# Substitutions in an antibody Fv against Succinimonas thioredoxin

The target was thioredoxin from Succinimonas: MSEVIEIDDSVFDEKVFQNKKPVLVDFYAKWCGPCRMLAPVIAEVAGETQDMDFCSVDIEKAPALAAKFGIRNIPTLLLFNGNDLVARQTGALAKPQLKEFINQAL

The starting Fv (heavy and light residues prefixed H: and L:, target residues unprefixed, each chain numbered sequentially): VH: EVQLVESGGGLVQPGGSLRLSCATSGFTFSKFLMSWVRQAPGKGLVWIGEVMADNSLKNYTPSLKDQFTISRDNAKNTLYLQMNSLRAEDTAVYYCTRGGNYWKKDDEDQKDYWGQGTLVTVSS VL: DIQMTQSPSSLSASVGDRVTITCRASQDINNVLNWYQQKPGKAPKLLIYYASSLASGVPSRFSGSGSGTDFTFTISSLQPEDIATYYCQQDFNAVLTFGQGTKLEIK

Modelled complex:
């Protein structure tokens, strides 16, 4: 059963790039309303999905990662297979849309 | 002052190759995603692709990815576009761009910047 | 790719007129849409981001609205310096696309 793990610069390579499973990364901020709406949807999908990992990055705690990936708006979802960025999407999603998004890496 | 200056455009024969450069100044280049956009004469804007702050992660318009390679040299503050197998439809002004970070409240971080462009002409 | 269709392709209006340009996305892009202005011979300039947020330094006569697939760009009172081509652009996924443009002329 997957959990959403909060990460930052110090563990990003280990948790995302070196991960043998696909990884969804949610870039968010605590003040962001759409981010708060998206978070429980991601948690629900993570609980149902065992063949990938789910991470979150607080953009205010990890501004270097936000700069690295060119995050223009939040929330932004990045979908990785190792070093490959498979997909990117900005804005809150409903559960069916999120399932469709993560399918691009499965 | 943020400046983006494209160079390397010119006349090239069909099937040829060309490398464009975008020299940057006035911001910390190594911290920003950079992009290329083109515009054929009298036509609209077409996004070519982007490279993340380091040189390892890139996205392209799918129809262009076999033909174009974006790269960067952070030590020289320079963005590159390698163009191969050029055709007449690749004739365009090529712009480099730095997009804004709209989640920040700093006015400078929210601004987009575009160069003045460099013309590539592919004669048939 | 997400296709962006602008309407009209061109229009002429008088100084002081209210001008409306529309943009339709081929799929739901939430509100992740930008509007650019390109004056003749110049690089494009961002006017509006995230459908309705005015970029820094942009006059208040410019505005945007919409979400999902249908978006509207408005100039409340057209000025002579607003002669330009206007483009919508989605930033919803990793492959950014522009509308074909709307050329605006002053009568």
């Amino acid at each position: 059963m997957s959990e959403v793990i909060e990460i930052d610069d110090s563990v990003f390579d280990e948790k995302v790039f070196q991960n043998k499973k696909p990884v969804l990364v949610d870039f968010y901020a605590k003040w962001c309303g759409p981010c708060r709406m998206l978070a429980p949807v991601i948690a629900e999908v993570a609980g149902e999905t065992q063949d990938m990992d789910f991470c979150s990055v607080d953009i205010e705690k990890a501004p270097a990662l936000a700069a690295k990936f060119g995050i223009r708006n939040i929330p932004t979802l990045l979908l990785f297979n190792g070093n490959d960025l498979v997909a990117r999407q900005t804005g809150a999603l409903a559960k069916p849309q999120l399932k469709e998004f993560i399918n691009q890496a499965l | 002052e943020v400046q983006l200056v494209e160079s390397g455009g010119g006349l090239v024969q069909p099937g040829g190759s060309l490398r464009l450069s975008c020299a940057t100044s006035g911001f910390t280049f190594s911290k920003f995603l950079m992009s290329w956009v083109r515009q054929a004469p009298g036509k609209g804007l077409v996004w070519i692709g982007e490279v993340m702050a380091d040189n390892s992660l890139k996205n392209y318009t799918p129809s262009l990815k076999d033909q174009f390679t974006i790269s960067r040299d952070n030590a020289k503050n320079t963005l590159y576009l390698q163009m191969n197998s050029l055709r007449a439809e690749d004739t365009a002004v090529y712009y480099c761009t730095r997009g804004g970070n709209y989640w920040k409240k700093d006015d400078e971080d929210q601004k987009d910047y575009w160069g003045q462009g460099t013309l590539v002409t592919v004669s048939s | 790719d997400i296709q962006m269709t602008q309407s009209p392709s061109s229009l002429s209006a008088s100084v002081g007129d209210r001008v409306t340009i529309t943009c339709r996305a081929s799929q739901d892009i939430n509100n992740v849409l930008n509007w650019y202005q390109q004056k003749p011979g110049k690089a494009p300039k961002l006017l509006i981001y995230y459908a309705s947020s005015l970029a820094s330094g942009v006059p208040s006569r410019f505005s945007g609205s919409g979400s999902g697939t249908d978006f509207t760009f408005t100039i409340s009172s057209l000025q002579p310096e607003d002669i330009a081509t206007y483009y919508c652009q989605q930033d919803f996924n990793a492959v950014l696309t522009f509308g074909q443009g709307t050329k605006l002329e002053i009568k």

All structures and binding effects described here are computational predictions that only experiments could confirm.

## Step 1: H:G100A + L:D28S + L:N30K

In CDR-L1, L:Asn30 hydrogen-bonded to the backbone of target Ala92, and L:Asp28 grazed Gln97. In CDR-H3, H:Gly100 just reached Arg72. The triple substitution ranked worse than the start, which remained the working design. The variant could not be placed reliably on the target, leaving the cause unclear.

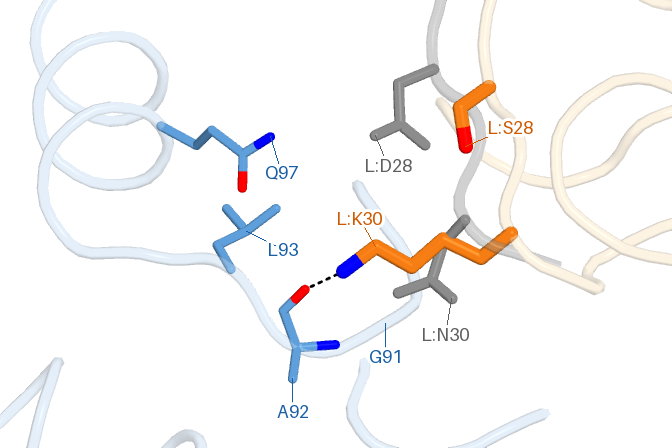
L:N30K and L:D28S near target Ala92 and Gln97, with old side chains gray, new ones orange and target residues blue. The close-ups each come from a single predicted structure, whose polar contacts are dashed; a bond that most other predictions lack is treated as absent in the text.

## Step 2: H:W103T + L:F92W

H:Trp103 in CDR-H3 nestled against Ile59, Ala66, Ile71, Arg72 and Ile74 and hydrogen-bonded to the Ile71 backbone. L:Phe92 in CDR-L3 lay against Gln89 and Leu93, pairing backbones with Thr90. Replacing both was predicted to be very harmful, and no dependable complex emerged. Threonine probably could not cover tryptophan's largely hydrophobic patch, though either substitution may have contributed.

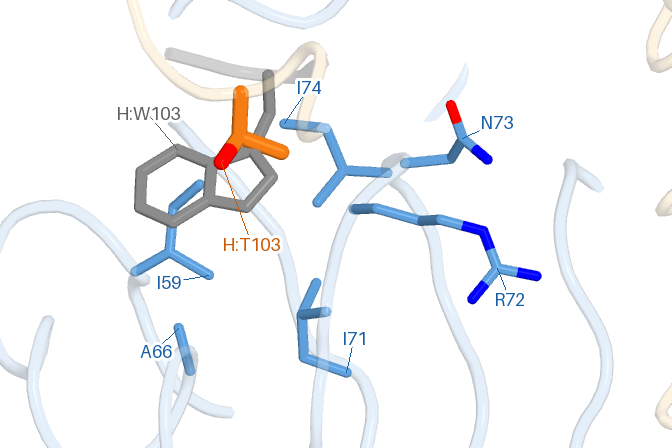
H:W103T among target Ile59, Ala66, Ile71 and Ile74.

## Step 3: L:N30Y

Tyrosine replaced L:Asn30, the hydrogen-bond partner of the Ala92 backbone. The design ranked lower. The new ring found no lasting target contact, suggesting that an amide suited this stretch of backbone better than a bulky aromatic group.

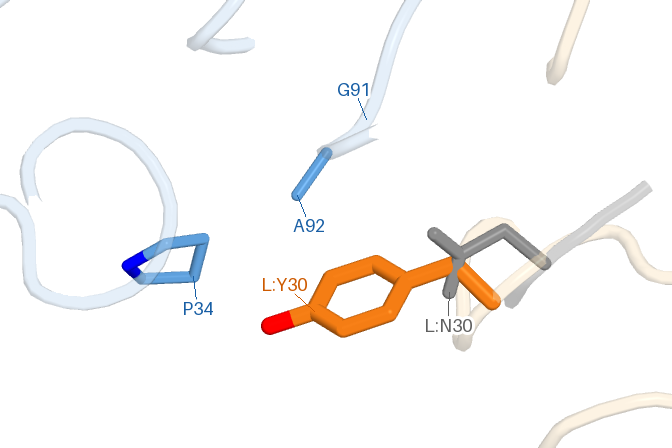
L:N30Y near target Pro34, Gly91 and Ala92.

## Step 4: L:V32Y + L:S53T

L:Val32 in CDR-L1 rested on Thr90, in a target strand, while L:Ser53 in CDR-L2 had no consistent partner. Enlarging both gave a design that ranked far worse. Its binding geometry was uncertain, so the loss could not be traced to either substitution.

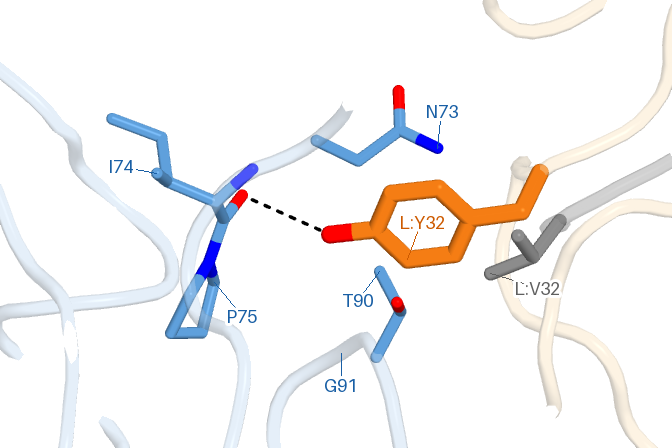
L:V32Y beside target Asn73, Thr90 and Gly91.

## Step 5: H:L57E

H:Leu57 in CDR-H2, which leaned on Phe69 in a target helix, became glutamate. This alone was predicted to be very harmful. No reliable bound structure was available, but placing a charge against a hydrophobic surface likely carried a cost in lost hydration.

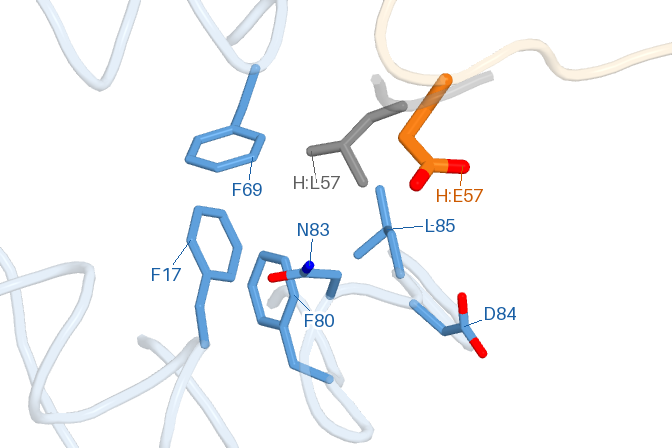
H:L57E near target Phe17, Phe69, Phe80 and Leu85.

## Step 6: L:D28S + L:D91P + L:F92H

In CDR-L3, L:Asp91 formed salt bridges with Arg72 and Arg88, and L:Phe92 lay along Gln89 and Thr90. L:Asp28 only brushed Gln97. With all three replaced, the design ranked far lower and had no convincing placement. Proline removed a charge and may have distorted the loop, but its effect was not isolated.

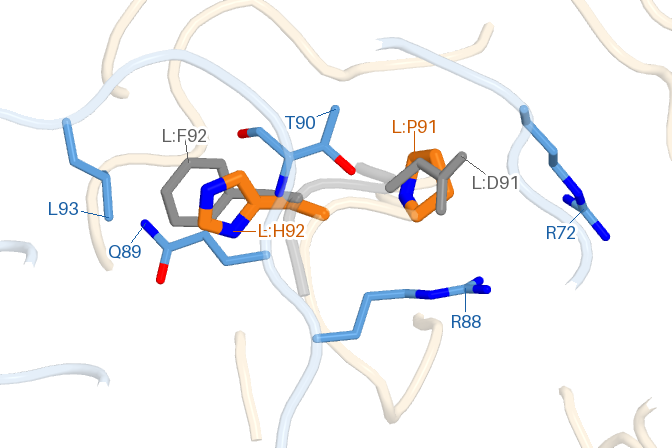
L:D91P and L:F92H with target Arg72, Arg88, Gln89 and Thr90.

## Step 7: H:Y102N + L:L96I

H:Tyr102 in CDR-H3 paired backbones with Arg72 and rested on Asn73, while L:Leu96 in CDR-L3 skimmed Arg72 and Arg88. The variant ranked worse.

H:Asn102 kept the backbone bond and hydrogen-bonded to Asn73, and L:Ile96 grazed only Arg72. L:Asp91 gained a hydrogen bond to Asn73 but lost its Arg88 salt bridge. The new polar contacts perhaps failed to repay the lost packing and charge pairing.

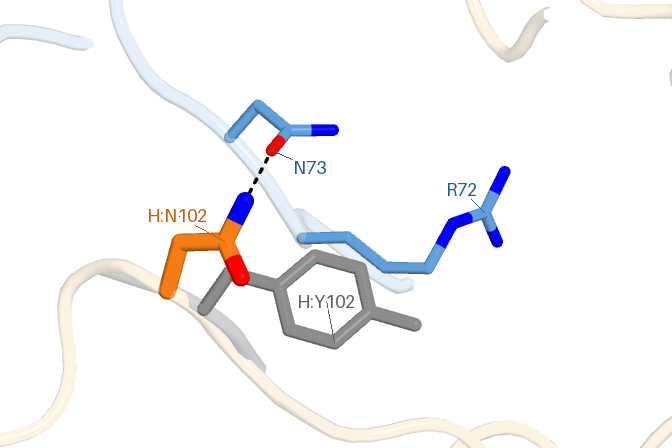
H:Y102N beside target Arg72 and Asn73.

## Step 8: H:L57K + L:V32R

Long, positively charged side chains replaced H:Leu57, which touched Phe69, and L:Val32, which touched Thr90. The pair was predicted to be very harmful, so the start remained the working design. With no trustworthy complex, the reasons were speculative: lysine may have suited the hydrophobic patch poorly, or target Arg72 may have repelled the arginine.

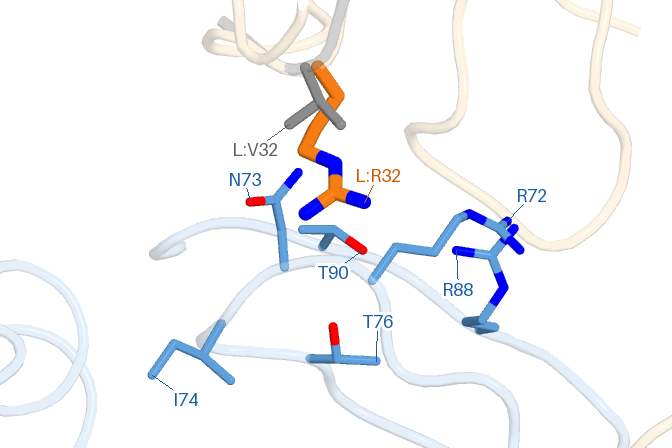
L:V32R overlaid on the earlier design's pose, near target Arg72, Arg88 and Thr90.

## Step 9: H:F32L + L:N30Q + L:V32Y

H:Phe32 in CDR-H1 had no stable target contact, L:Asn30 bonded to the Ala92 backbone, and L:Val32 sat on Thr90. The combination ranked better and became the working design.

L:Gln30 preserved the Ala92 bond and added packing against Gly91. L:Tyr32 spread across Asn73, Thr90 and Gly91 and hydrogen-bonded to the Ile74 backbone, while H:Leu32 grazed Ala67. Nearby, L:Asp91 traded its Arg72 salt bridge for a bond to Asn73, and H:Trp103 exchanged Ile71 packing for Trp31.

Broader coverage by CDR-L1 plausibly helped, though no substitution could claim sole credit. L:V32Y had also appeared in step 4, so the accompanying changes evidently mattered.

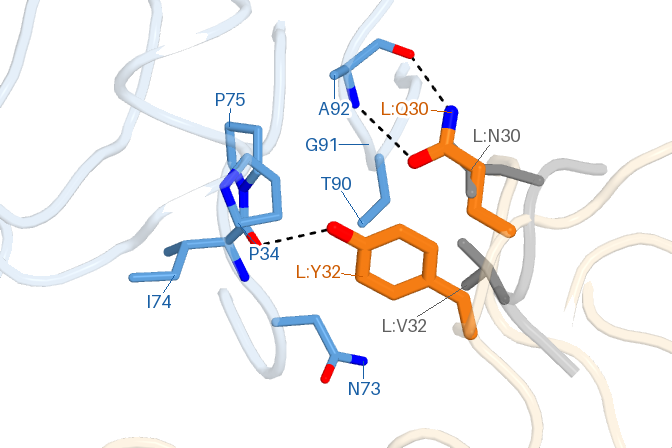
L:V32Y and L:N30Q with target Asn73, Ile74, Thr90, Gly91 and Ala92.

## Step 10: H:L33A

H:Leu33 in CDR-H1, which covered Gly70, was trimmed to alanine. This was predicted to be harmless but brought no gain and was not kept. Alanine only brushed Ala67 and Gly70, while H:Trp103 picked up Asn73. The leucine's bulk appeared dispensable.

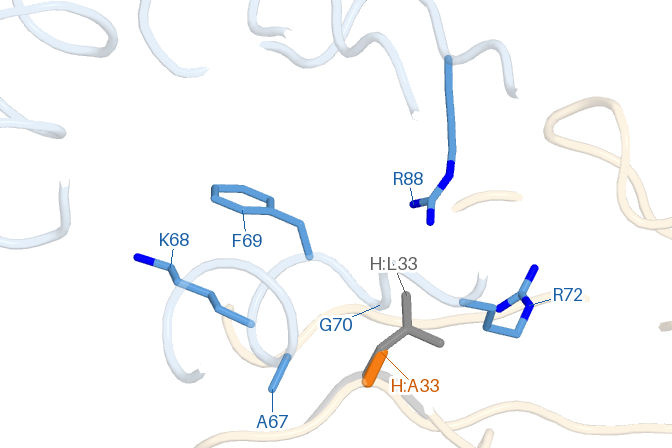
H:L33A near target Ala67, Phe69 and Gly70.

## Step 11: H:N101E

Glutamate replaced H:Asn101, a CDR-H3 residue in glancing contact with Ala67, Ile71 and Arg72. The design ranked higher, and the substitution was carried forward.

Glutamate itself still touched the target only lightly. However, H:Leu33 gained a backbone hydrogen bond with Ala67, and H:Trp103 gained one with Arg72 while returning from Trp31 to Ile71. The benefit may have come from better seating of the loops, or from longer-range attraction to Arg72.

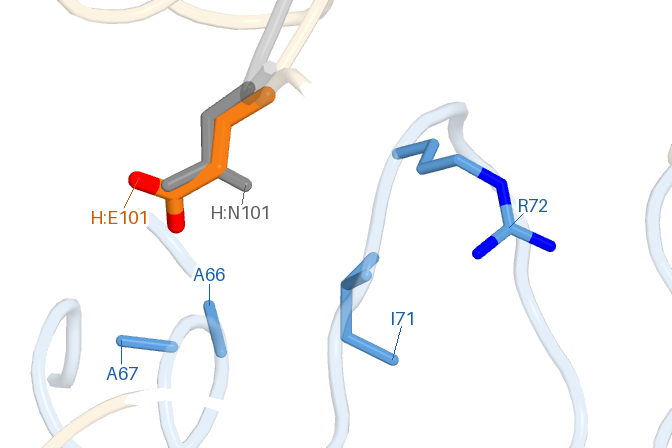
H:N101E near target Ala66, Ala67, Ile71 and Arg72.

## Step 12: H:L32M + H:D54E + L:D91E

By now H:Leu32 rested on Ala67, H:Asp54 in CDR-H2 skimmed Lys68, and L:Asp91 again paired with Arg72 while bonding to Asn73. These conservative substitutions ranked about the same and were not adopted.

L:Glu91 retained both interactions and added a backbone hydrogen bond with Thr90. H:Met32 loosened from Ala67, H:Glu54 had no steady partner, and H:Leu33 lost its Ala67 bond. Gains and losses may have cancelled.

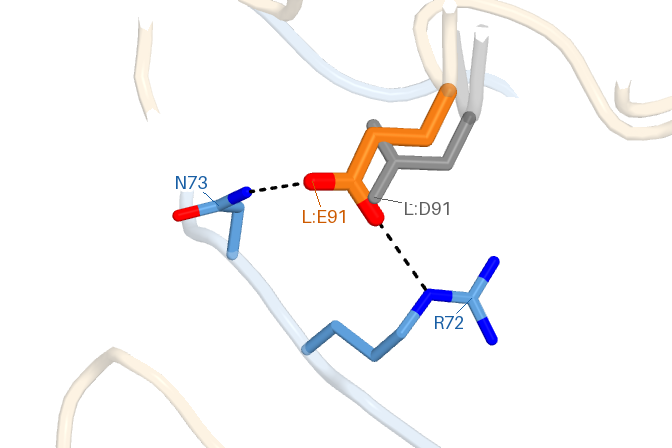
L:D91E beside target Arg72 and Asn73.

## Step 13: H:K31P + H:D54P + L:Y50D

All three original residues made only faint contacts: H:Lys31 in CDR-H1 with Ala67 and Lys68, H:Asp54 with Lys68, and L:Tyr50 in CDR-L2 with Pro34 and Asn73. Replacing them was predicted to be harmful.

Each newcomer nevertheless found a partner. H:Pro31 paired backbones with Lys68, H:Pro54 pressed against it, and L:Asp50 hydrogen-bonded to Asn73. But H:Leu32 and H:Leu33 lost contacts with the helix at Ala67 and Phe69, possibly because rigid prolines reshaped the loops.

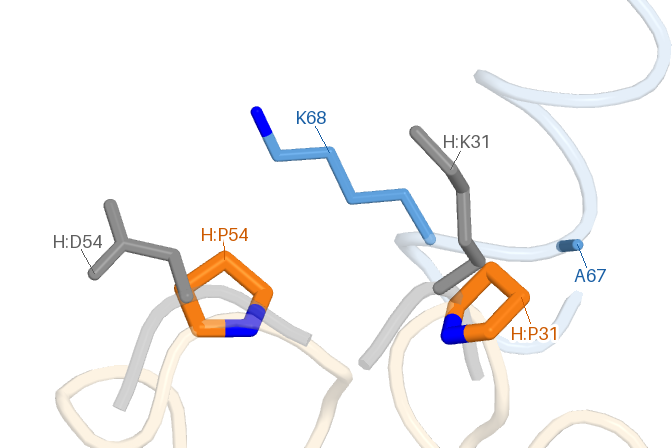
H:K31P and H:D54P beside target Ala67 and Lys68.

## Step 14: H:L57I + L:F92R

H:Leu57 lay against Phe17 and Phe69, and L:Phe92 met Gln89 and Thr90 through packing and backbone bonds. The pair was predicted to be helpful and joined the working design.

H:Ile57 now touched Phe17 and Leu85, while L:Arg92 kept the Gln89 packing and Thr90 backbone bond. Isoleucine may have fitted the hydrophobic patch better, or arginine the polar strand surface, but their effects were not separated.

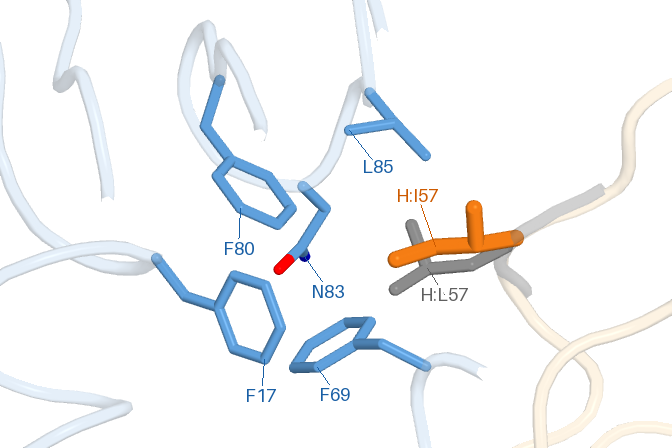
H:L57I among target Phe17, Phe69 and Leu85.

## Step 15: H:A53Q + L:R92K

H:Ala53 in CDR-H2 sat against Lys68 and shared a backbone hydrogen bond with it, while L:Arg92 engaged Gln89 and Thr90. The variant ranked far worse.

H:Gln53 still touched and hydrogen-bonded to Lys68, though the backbone pairing disappeared. L:Lys92 added hydrogen bonds to Gln89 and Thr90. The lost pairing may have mattered, but the contacts did not explain so large a drop.

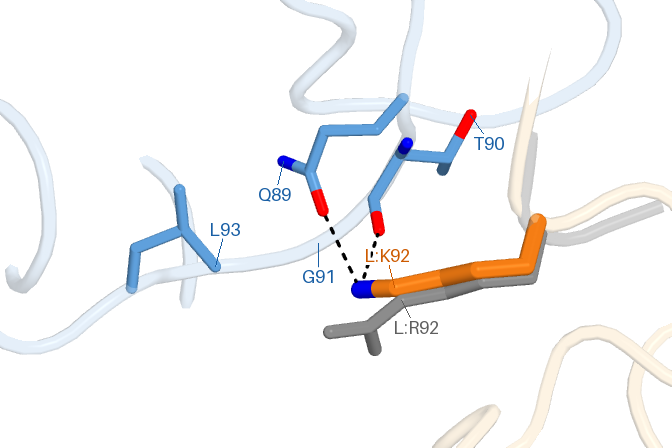
L:R92K beside target Gln89 and Thr90.

## Step 16: H:Y102F

This substitution removed the hydroxyl from H:Tyr102, which lay against Arg72 and bonded to its backbone. The ranking was essentially unchanged, and tyrosine stayed. Phenylalanine reproduced both contacts, suggesting that the hydroxyl contributed little.

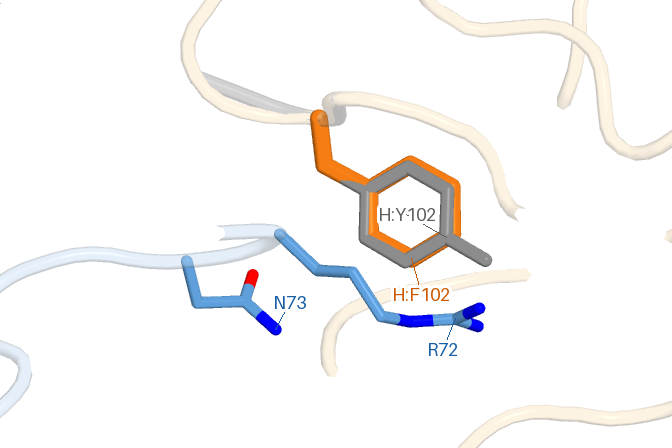
H:Y102F with target Arg72 and Asn73.

## Step 17: H:E101D + H:Y102D + L:D91L

These positions surrounded Arg72: H:Glu101 grazed it, H:Tyr102 supplied packing and a backbone bond, and L:Asp91 supplied a salt bridge. Together the substitutions ranked far lower, with no well-defined complex. Losing both the ring and the salt bridge was a plausible cause.

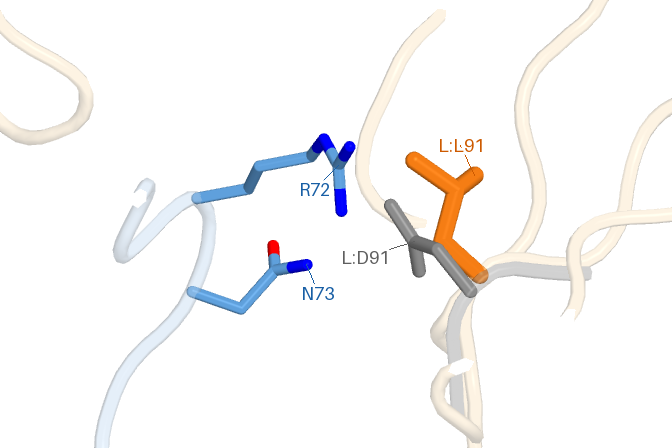
L:D91L beside target Arg72 and Asn73.

## Step 18: H:G100W

H:Gly100, in marginal contact with Arg72, became tryptophan. This was predicted to be very harmful and was not kept. The ring itself scarcely reached Arg72. Despite some new packing elsewhere, the backbone bonds from H:Leu33 to Ala67 and H:Tyr102 to Arg72 vanished. Glycine's small size or flexibility probably helped the loops sit properly.

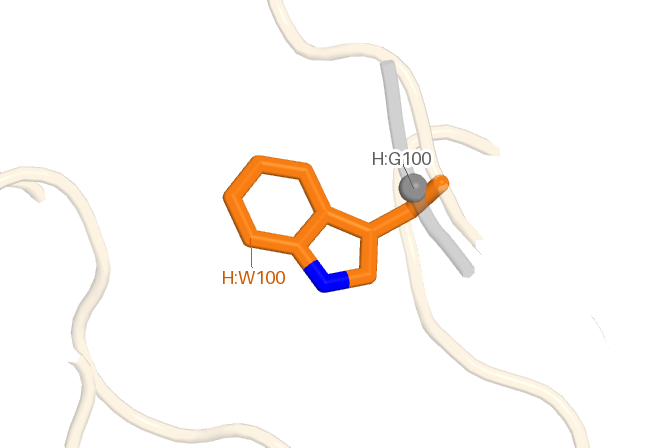
H:G100W, with no target residue near enough to be drawn.

## The final design

The best design was the one from step 14: VH: EVQLVESGGGLVQPGGSLRLSCATSGFTFSKLLMSWVRQAPGKGLVWIGEVMADNSIKNYTPSLKDQFTISRDNAKNTLYLQMNSLRAEDTAVYYCTRGGEYWKKDDEDQKDYWGQGTLVTVSS VL: DIQMTQSPSSLSASVGDRVTITCRASQDIQNYLNWYQQKPGKAPKLLIYYASSLASGVPSRFSGSGSGTDFTFTISSLQPEDIATYYCQQDRNAVLTFGQGTKLEIK

It carried H:F32L + H:L57I + H:N101E + L:N30Q + L:V32Y + L:F92R, ranked far better than the start and had a confidently predicted interface.

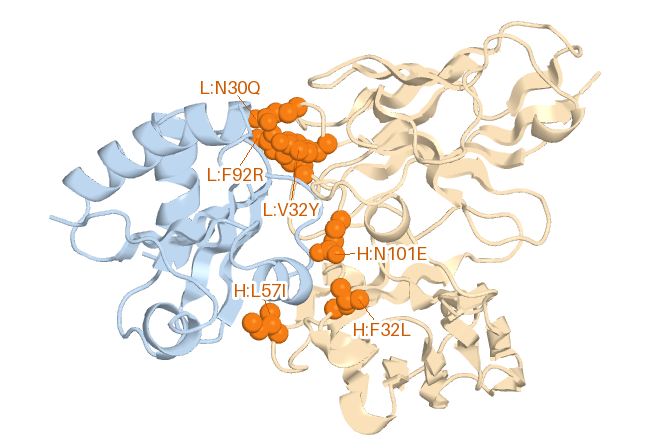
The final complex, with the target pale blue, the binder pale orange and side chains that differ from the start as orange spheres.

## What this target wants from a binder

At the target loop around Arg72, the predictions favored aromatic packing and negative charge: H:Trp103 against Ile59, Ile71 and Ile74, tyrosine or phenylalanine at H:102, glutamate at H:101 and an acidic residue at L:91.

Near Phe17 and Leu85, they favored a branched hydrophobic side chain at H:57. Along Thr90 to Ala92, the best combination had an amide at L:30, tyrosine at L:32 and arginine at L:92. Backbone hydrogen bonds from H:31, H:33 and H:53 held the modelled helix at Ala67 and Lys68, alongside a salt bridge from H:Asp54.

The predictions argued against charge at H:57, bulk at H:100 and tyrosine at L:30. Shrinking H:Trp103, enlarging H:Ala53, removing the L:91 acid and adding loop prolines also looked risky, though these were tried only in combinations. Extra contacts were no guarantee of a higher rank, particularly when existing backbone bonds were lost.